# Fitting a minibinder to a mandelate racemase family protein

The surface this binder covers is mostly loops, where positively charged arginines and lysines lie beside nonpolar side chains. It belongs to a bacterial mandelate racemase/muconate lactonizing enzyme C-terminal domain-containing protein.

Target sequence: MKIVDVKVTLVKRIILVRVYTDEGIVGIGECSGMNGPVVRSVVEESLRPLLTGENPLEIERLWEKMYVSTYKIRGQSQSIGISGVDIALWDILGKALNTPVYQLLGGCYREKIRMYASSVPRELKDAGKSAEMAARCVEAGFSALKVKVGTRWGFDDLPDLAVQSVRAIREAIGPGVELMVDANSAYTAHTAIRMGRRFEDYDIFHFEEPAPFHDLGAMAQVAAALDVPVAGGEQDHTRYRFREILEQGAADIIQCDVIKAGGLSECKKIAAMADAFGRPVTPHNTNQTVGMAATLHFLASTPNCRYSQECTILPGQRPDPARDELLTEPFRVVNGYLEAPKGPGLGVTLNEEILKRYGT

Starting minibinder, 85 residues: MEKVIELSKEFVRKHGSEEEREYFIKELNEVKTLDDLLDVFEDIFYYNNALYIRLIPFLVELTGKEVDLSDSFSSPDYQTVEELV

Predicted structure:
Amino acid sequence: MKIVDVKVTLVKRIILVRVYTDEGIVGIGECSGMNGPVVRSVVEESLRPLLTGENPLEIERLWEKMYVSTYKIRGQSQSIGISGVDIALWDILGKALNTPVYQLLGGCYREKIRMYASSVPRELKDAGKSAEMAARCVEAGFSALKVKVGTRWGFDDLPDLAVQSVRAIREAIGPGVELMVDANSAYTAHTAIRMGRRFEDYDIFHFEEPAPFHDLGAMAQVAAALDVPVAGGEQDHTRYRFREILEQGAADIIQCDVIKAGGLSECKKIAAMADAFGRPVTPHNTNQTVGMAATLHFLASTPNCRYSQECTILPGQRPDPARDELLTEPFRVVNGYLEAPKGPGLGVTLNEEILKRYGT
Amino acid sequence: MEKVIELSKEFVRKHGSEEEREYFIKELNEVKTLDDLLDVFEDIFYYNNALYIRLIPFLVELTGKEVDLSDSFSSPDYQTVEELV
Repeated sequence: MKIVDVKVTLVKRIILVRVYTDEGIVGIGECSGMNGPVVRSVVEESLRPLLTGENPLEIERLWEKMYVSTYKIRGQSQSIGISGVDIALWDILGKALNTPVYQLLGGCYREKIRMYASSVPRELKDAGKSAEMAARCVEAGFSALKVKVGTRWGFDDLPDLAVQSVRAIREAIGPGVELMVDANSAYTAHTAIRMGRRFEDYDIFHFEEPAPFHDLGAMAQVAAALDVPVAGGEQDHTRYRFREILEQGAADIIQCDVIKAGGLSECKKIAAMADAFGRPVTPHNTNQTVGMAATLHFLASTPNCRYSQECTILPGQRPDPARDELLTEPFRVVNGYLEAPKGPGLGVTLNEEILKRYGT
Repeated sequence: MEKVIELSKEFVRKHGSEEEREYFIKELNEVKTLDDLLDVFEDIFYYNNALYIRLIPFLVELTGKEVDLSDSFSSPDYQTVEELV
């Protein structure tokens, strides 16, 4: 079996990778959304020439070839491109063996995956609107949810409604629902510690990215000072960076993103390292289509993904036909749970009419 | 709202690629609500973040609206769209 082509299709903000073989098997993957034309250039200009003519079943060899051969473009855009290709290679292997990807990744450690509703938006003017959205998520069957707080790179941008919003949400959802708080790098370490202690009064489950994601020292300082676990890693890539995060204690909960951090291959290695440090894994996941499928196969097969897992499929979300119909069988959250698809490979099929209508 | 839509189309025509013009002008033509406008701005931001970041000051200047730009380098939010309209 040989790779004959690698193509990127942009479906609005969704970045699809397809790896074509000489035996009629086509693997599908997804790259993290942002600047799709830049990611297309990485995949089609830098990675495709390395992959054409290669055996797609040699997943580890091809991962290393992609990573080493593009060392001068090392960074998140490189890792995003590699992630989409890696996922597509696992899809090919699963299709070739008529087996779901989670089985090839070690089996079905969990069949039902508990999801958390992500995210209740931050309030700038009115804490009541966030509380209403949170209540609707619970009514839809979610037993866990996350709220956004602060302003990215805002560094003590006060007054801040974060504490008011967290209080209003806790009051609306009651004590039995898990509540996570995500600052998206809003605070200095000192402010994050002060804010985090206020959030602890409301029994939050984790405090996510409280300080700038590039500052592992600040992240570690916050994690050491608070009783609540600090979550992080959504803007980090490769086992080499995650080794630094783990060694420095920069996060208590590891949030490697399957479509950013290096794909299924790399995230399984990151999860194994996290497990050796006693750290649970809760991947960053804003995907609802191919990236959701890949993430669910990772979650199904990974023992230390024991907490609730990120889901943006929320009650009352705005209709988007490009997203909602991209898969012939869209994901539907049932009582706050999802399952990994059981079909061969990723177990999902692209709707060709959606690709024709919205794809570029 | 119609002014913001037309100005956004003008900006995309002038500064967007051929694909961006075809794609986002079609999406802007379908806007009926503030939530629709937010969705299109998010699509622009995630497709080409620089195009969105440049669009917002252009709209503020030409509408004369008072818009809180304290989070101006970040993704679109409902408050920004509401203030522009």

All structures and outcomes here are computed rather than measured, and real binding may differ. Each variant is made from the incumbent, the best design so far, and every substitution is in the binder.

## Helix 3 and the start of helix 4

The binder's Asp35 lies against target Arg318 and makes a backbone hydrogen bond to it. Its Tyr46 touches target Arg13 and Met34 and bonds backbone to backbone with target Asn35. Will the target be bound less tightly after Asp35Asn + Tyr46His?

No, it is predicted to be bound about equally tightly, and the starting design stays. The new asparagine still touches Arg318 but loses the hydrogen bond. His46 gives up Met34 and adds a backbone bond to target Gly36, so losses and gains may cancel.

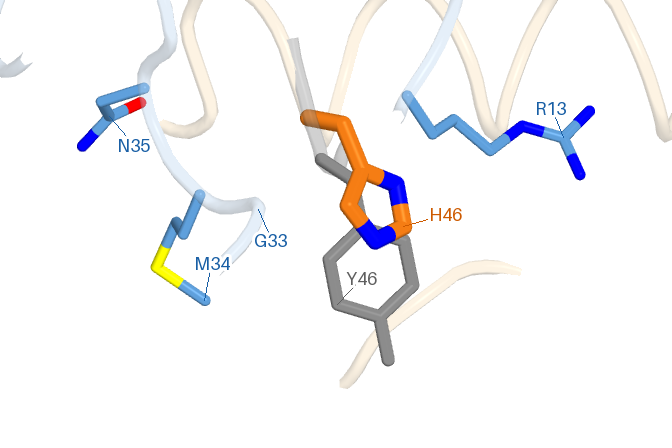
Tyr46His near target Arg13, Met34 and Asn35, with the old side chain gray, the new one orange and target residues blue. These views use one predicted model apiece and draw its polar contacts as dashes; the text follows the consensus of the predictions, so the two can differ.

The binder's Asn49 hydrogen-bonds to target Asn35, while its Asp71 forms a salt bridge with target Arg122 and touches Thr151. Does the Asn49Tyr + Asp71Trp variant still hold onto the target as well as before?

No, it is expected to hold on less well and is set aside. The rings rest against target Asn35 and Thr151, but the hydrogen bonds and salt bridge disappear. Bulk seems a poor replacement for polar pairing in at least one of these places.

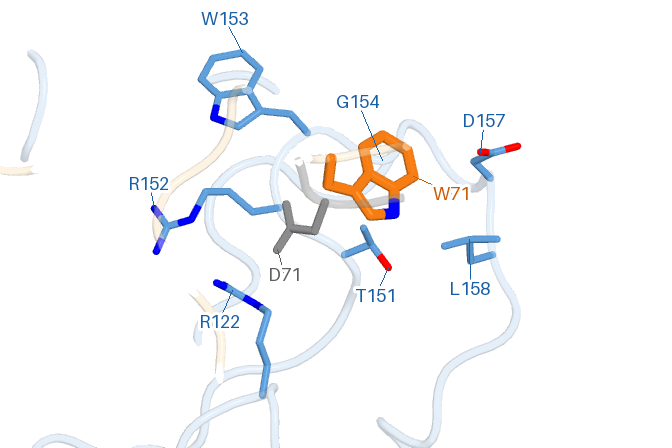
Asp71Trp with target Arg122, Thr151, Arg152 and Trp153.

## The loop before helix 5

The binder's Ser74 only grazes target Arg152. Is binding preserved, improved, or reduced following Ser74Asp?

Predicted binding improves, and this variant becomes the incumbent. Asp74 forms salt bridges with target Arg122 and Arg152. As the only substitution, it earns the credit, probably because a negative charge suits the neighboring arginines.

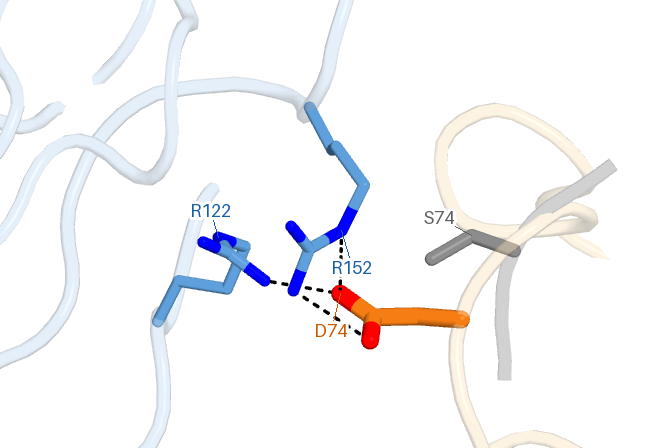
Ser74Asp with target Arg122 and Arg152.

## Around target Arg318 and Lys12

The binder's Leu38 leans on target Arg318, and its Gln79 has no lasting contact in the incumbent. Is Leu38Phe + Gln79Asn predicted to be the better binder here?

No, it is predicted to be comparable, and neither substitution is kept. Phe38 also meets Arg318, and Asn79 finds no partner. The binder's Asp39 loses its links to target Lys12 and Arg13, with no evident net cost.

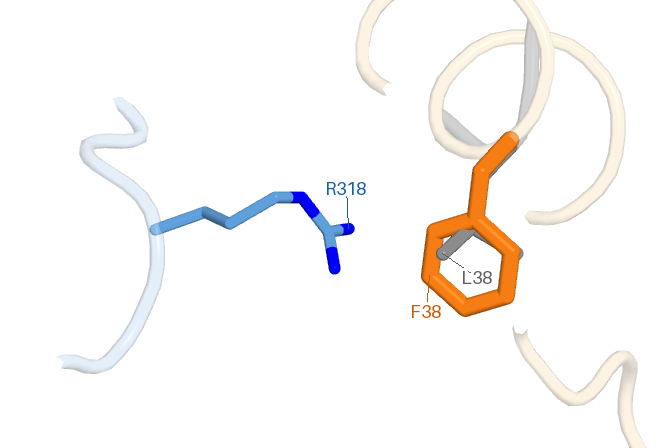
Leu38Phe beside target Arg318.

The binder's Tyr23 brushes target Lys12 and Thr360, while its Leu38 still meets Arg318. How does Tyr23Lys + Leu38Tyr compare with the incumbent in affinity?

It outperforms the incumbent in the prediction, and both substitutions carry forward. Lys23 scarcely reaches Thr360, and Tyr38 lies against Arg318. Elsewhere in the binder, Tyr46 gains a hydrogen bond to target Arg13, Tyr78 settles against Arg318, and Asp39 loses its links to Lys12 and Arg13. Aromatic rings around the arginine may help, but the Phe38 variant brought no gain, and neither substitution is tested alone.

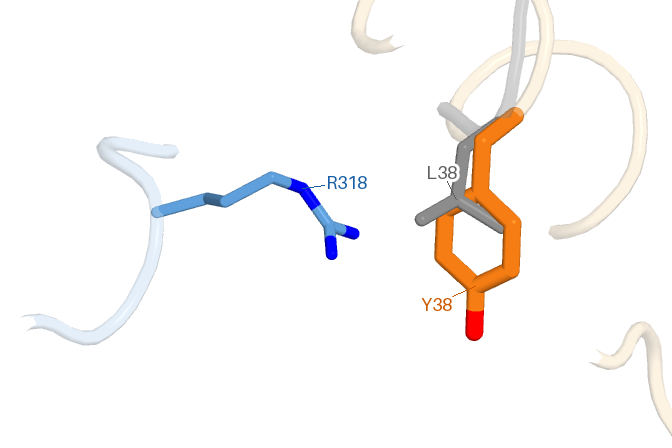
Leu38Tyr beside target Arg318.

On helix 2, the binder's Glu27 forms a salt bridge with target Lys12. Will the target be bound less tightly after Glu27Leu?

No, modelled binding is about equally tight, and the incumbent stays. Leu27 makes no stable contact, suggesting that the bridge adds little, perhaps because the binder's Asp43 also pairs with that lysine.

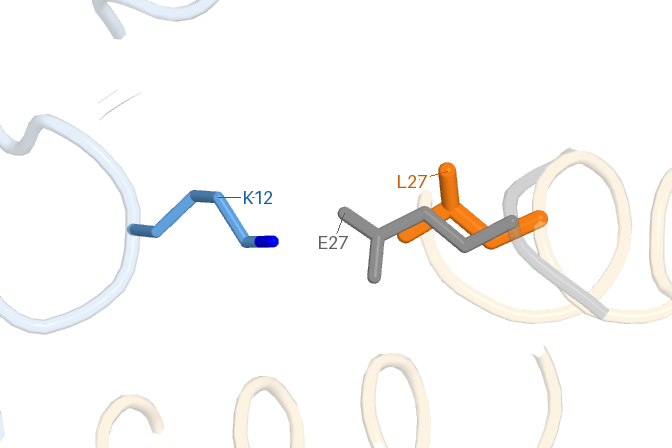
Glu27Leu with target Lys12.

The binder's Asp43 both touches and pairs with target Lys12, and its Tyr78 rests on Arg318. Does Asp43Glu + Tyr78Phe still hold onto the target as well as before?

Yes, just about as well by prediction, though it is not adopted. Glu43 touches Lys12 without the salt bridge, Phe78 stays on Arg318, and the binder's Asp74 gains contact with target Arg152. The hydroxyl of Tyr78 appears dispensable.

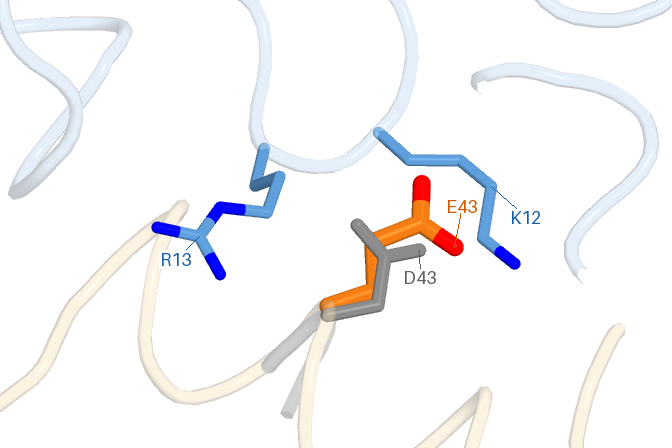
Asp43Glu with target Lys12 and Arg13.

## Helix 3 and its surroundings

The binder's Asp39 forms a salt bridge with target Arg318, and its Tyr47 sits against target Leu10 and Pro37. Is binding preserved, improved, or reduced following Asp39Trp + Tyr47Phe?

Computed binding improves, and the pair joins the incumbent. Trp39 spreads across target Arg318, Pro319 and Asp320 and hydrogen-bonds to the backbone of Pro319. Phe47 keeps both nonpolar partners, and the binder's Glu19 regains a salt bridge with target Arg40. Tryptophan's broad ring and hydrogen-bond donor offer a likely explanation, although Phe47 may contribute.

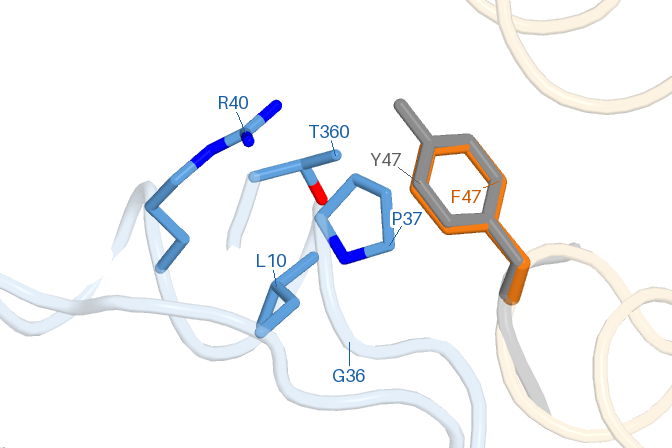
Tyr47Phe among target Leu10, Pro37 and Arg40.

On neighboring helix 2, the binder's Lys23 only skims target Thr360. Is Lys23His predicted to be the better binder?

No, it is predicted to be comparable, so lysine remains. His23 sits more fully against Thr360, but this contact apparently adds little.

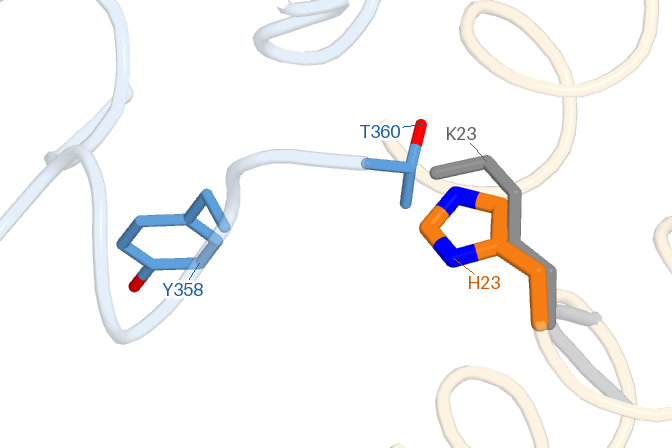
Lys23His near target Tyr358 and Thr360.

The binder's Trp39 covers target Arg318 through Asp320, while its loop residue Asp68 hardly reaches target Leu124 and Lys125. How does Trp39Val + Asp68Tyr compare with the incumbent in affinity?

Its predicted affinity falls short, and it is dropped. Tyr68 meets Leu124, but Val39 has no consistent partner. Valine is probably too short to reach the target loop, though a cost from Tyr68 cannot be excluded.

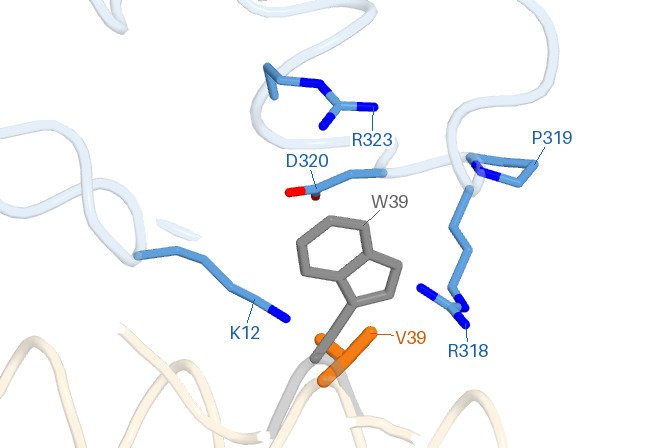
Trp39Val with target Arg318, Pro319 and Asp320.

The binder's Trp39 also bonds to that loop's backbone, and its Phe45 rests on target Met34. Will the target be bound less tightly after Trp39Asp + Phe45Tyr?

Yes, far less tightly in the prediction, so the incumbent stands. Asp39 pairs with Arg318 and Tyr45 still meets Met34, but the binder shifts position. Its Asp35 and Asp74 lose salt bridges to target Arg318 and Arg152, and its Tyr78 leaves Arg318. Losing tryptophan probably matters, yet earlier incumbents carried Asp39, so the added hydroxyl at position 45 may share the blame.

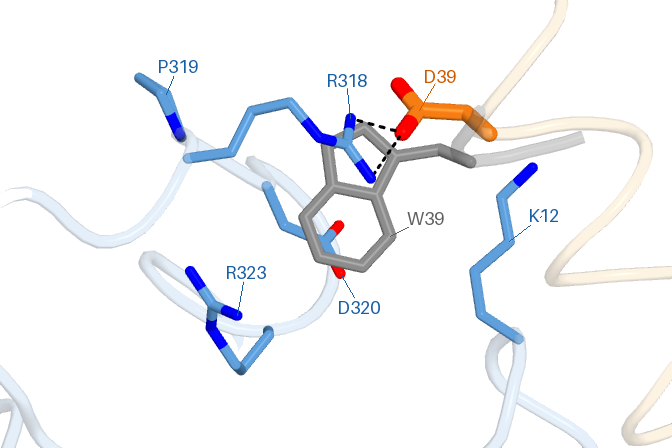
Trp39Asp with target Arg318, Pro319 and Asp320.

## Helix 5 and the flanking contacts

The binder's Phe73 lies against target Arg152 and Trp153, while its Glu83 now has no regular partner. Does Phe73Gly + Glu83Gly still hold onto the target as well as before?

Yes, it is expected to hold about as well, and the incumbent is unchanged. Neither glycine keeps up a target contact, and the binder's Asp74 loses its bridge to Arg152. The contacts do not explain why these losses cost so little.

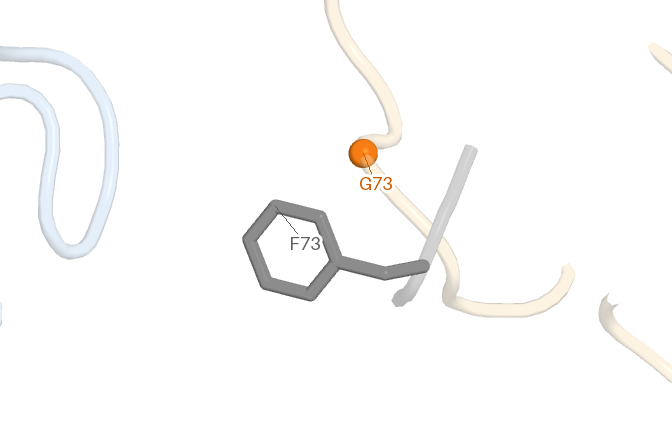
Phe73Gly, with the old binder laid onto the new pose and no target residue near enough to draw.

The binder's Glu19 pairs with target Arg40, and its Tyr78 touches Arg318. Is binding preserved, improved, or reduced following Glu19Asn + Tyr78Trp?

Predicted binding is reduced, and the variant is discarded. Asn19 loses the salt bridge. Trp78 meets Arg318, but the binder's Tyr38 no longer does. The missing charge, crowding by the larger ring, or both could be responsible.

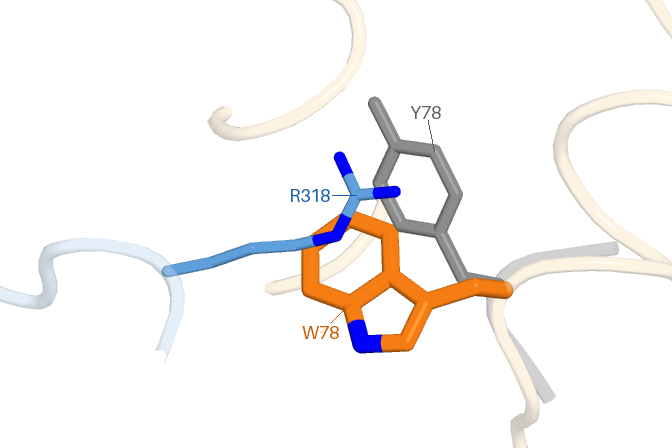
Tyr78Trp beside target Arg318.

With the binder's Tyr78 on target Arg318 and its Gln79 unengaged, is Tyr78Phe + Gln79Glu predicted to be the better binder?

No, it is predicted to be comparable and is not kept. Phe78 preserves the contact and Glu79 finds no steady partner, again suggesting that a six-membered ring suffices at position 78.

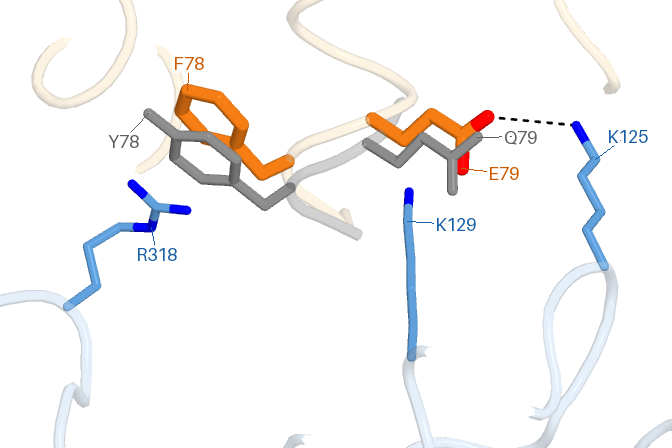
Tyr78Phe + Gln79Glu with target Lys125, Lys129 and Arg318.

## Helix 3 and the loop after it

The binder's Trp39 lies across target Arg318, Pro319 and Asp320, and its Asn48 lightly touches target Asn35. How does Trp39Gln + Asn48Ser compare with the incumbent in affinity?

It falls far short in the prediction and is rejected. The binder cannot be placed reliably, so its new contacts are unknown. Losing the broad ring is a plausible cause, consistent with the valine and aspartate variants, but Ser48 may also matter.

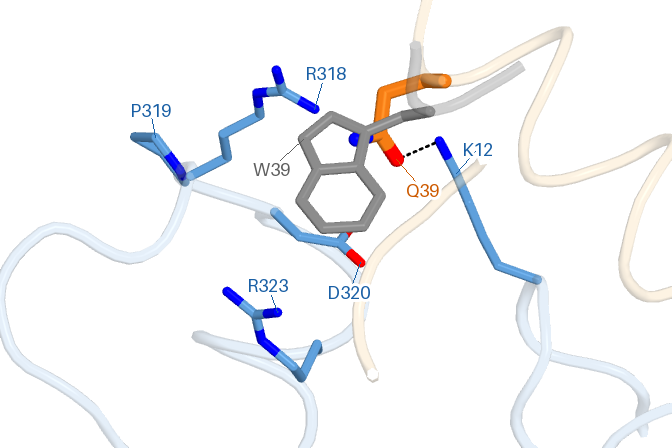
Trp39Gln with target Arg318, Pro319 and Asp320.

## The whole interface

The best design carries Tyr23Lys + Leu38Tyr + Asp39Trp + Tyr47Phe + Ser74Asp. It is predicted to bind far better than the starting design, with a confidently modelled interface.

Final sequence: MEKVIELSKEFVRKHGSEEEREKFIKELNEVKTLDDLYWVFEDIFYFNNALYIRLIPFLVELTGKEVDLSDSFDSPDYQTVEELV

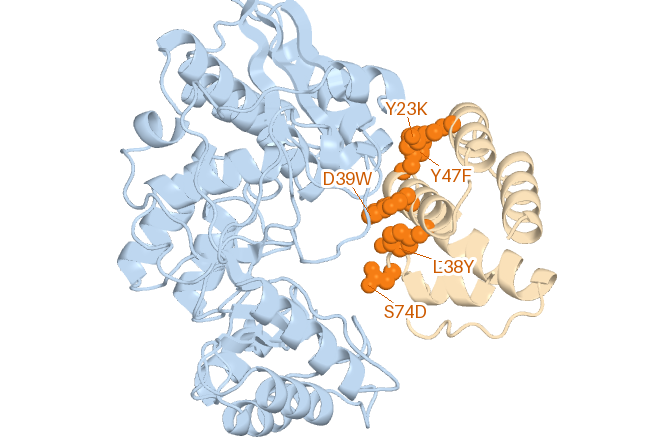
The final complex, with the target pale blue, the binder pale orange and side chains that differ from the start as orange spheres.

The predictions favor an interface centered on binder helix 3. Tryptophan at 39 covers the target's Arg318 loop, supported by tyrosine at 38 and tyrosine or phenylalanine at 78. Binder rings at 45, 46 and 47 cover target Met34, Arg13, Leu10 and Pro37. Around this core, the predictions favor aspartate at 74 near target Arg152 and, less certainly, keeping glutamate at 19 for target Arg40 and asparagine at 49 for target Asn35. Binder positions 27, 73, 79 and 83 appear tolerant of the changes tried.

Above all, the predictions discourage replacing Trp39 with a smaller side chain, although each such replacement comes with a second substitution. They also weigh against trading the polar residues at 49 and 71 together for large rings, and against removing the charge at 19 while enlarging the ring at 78.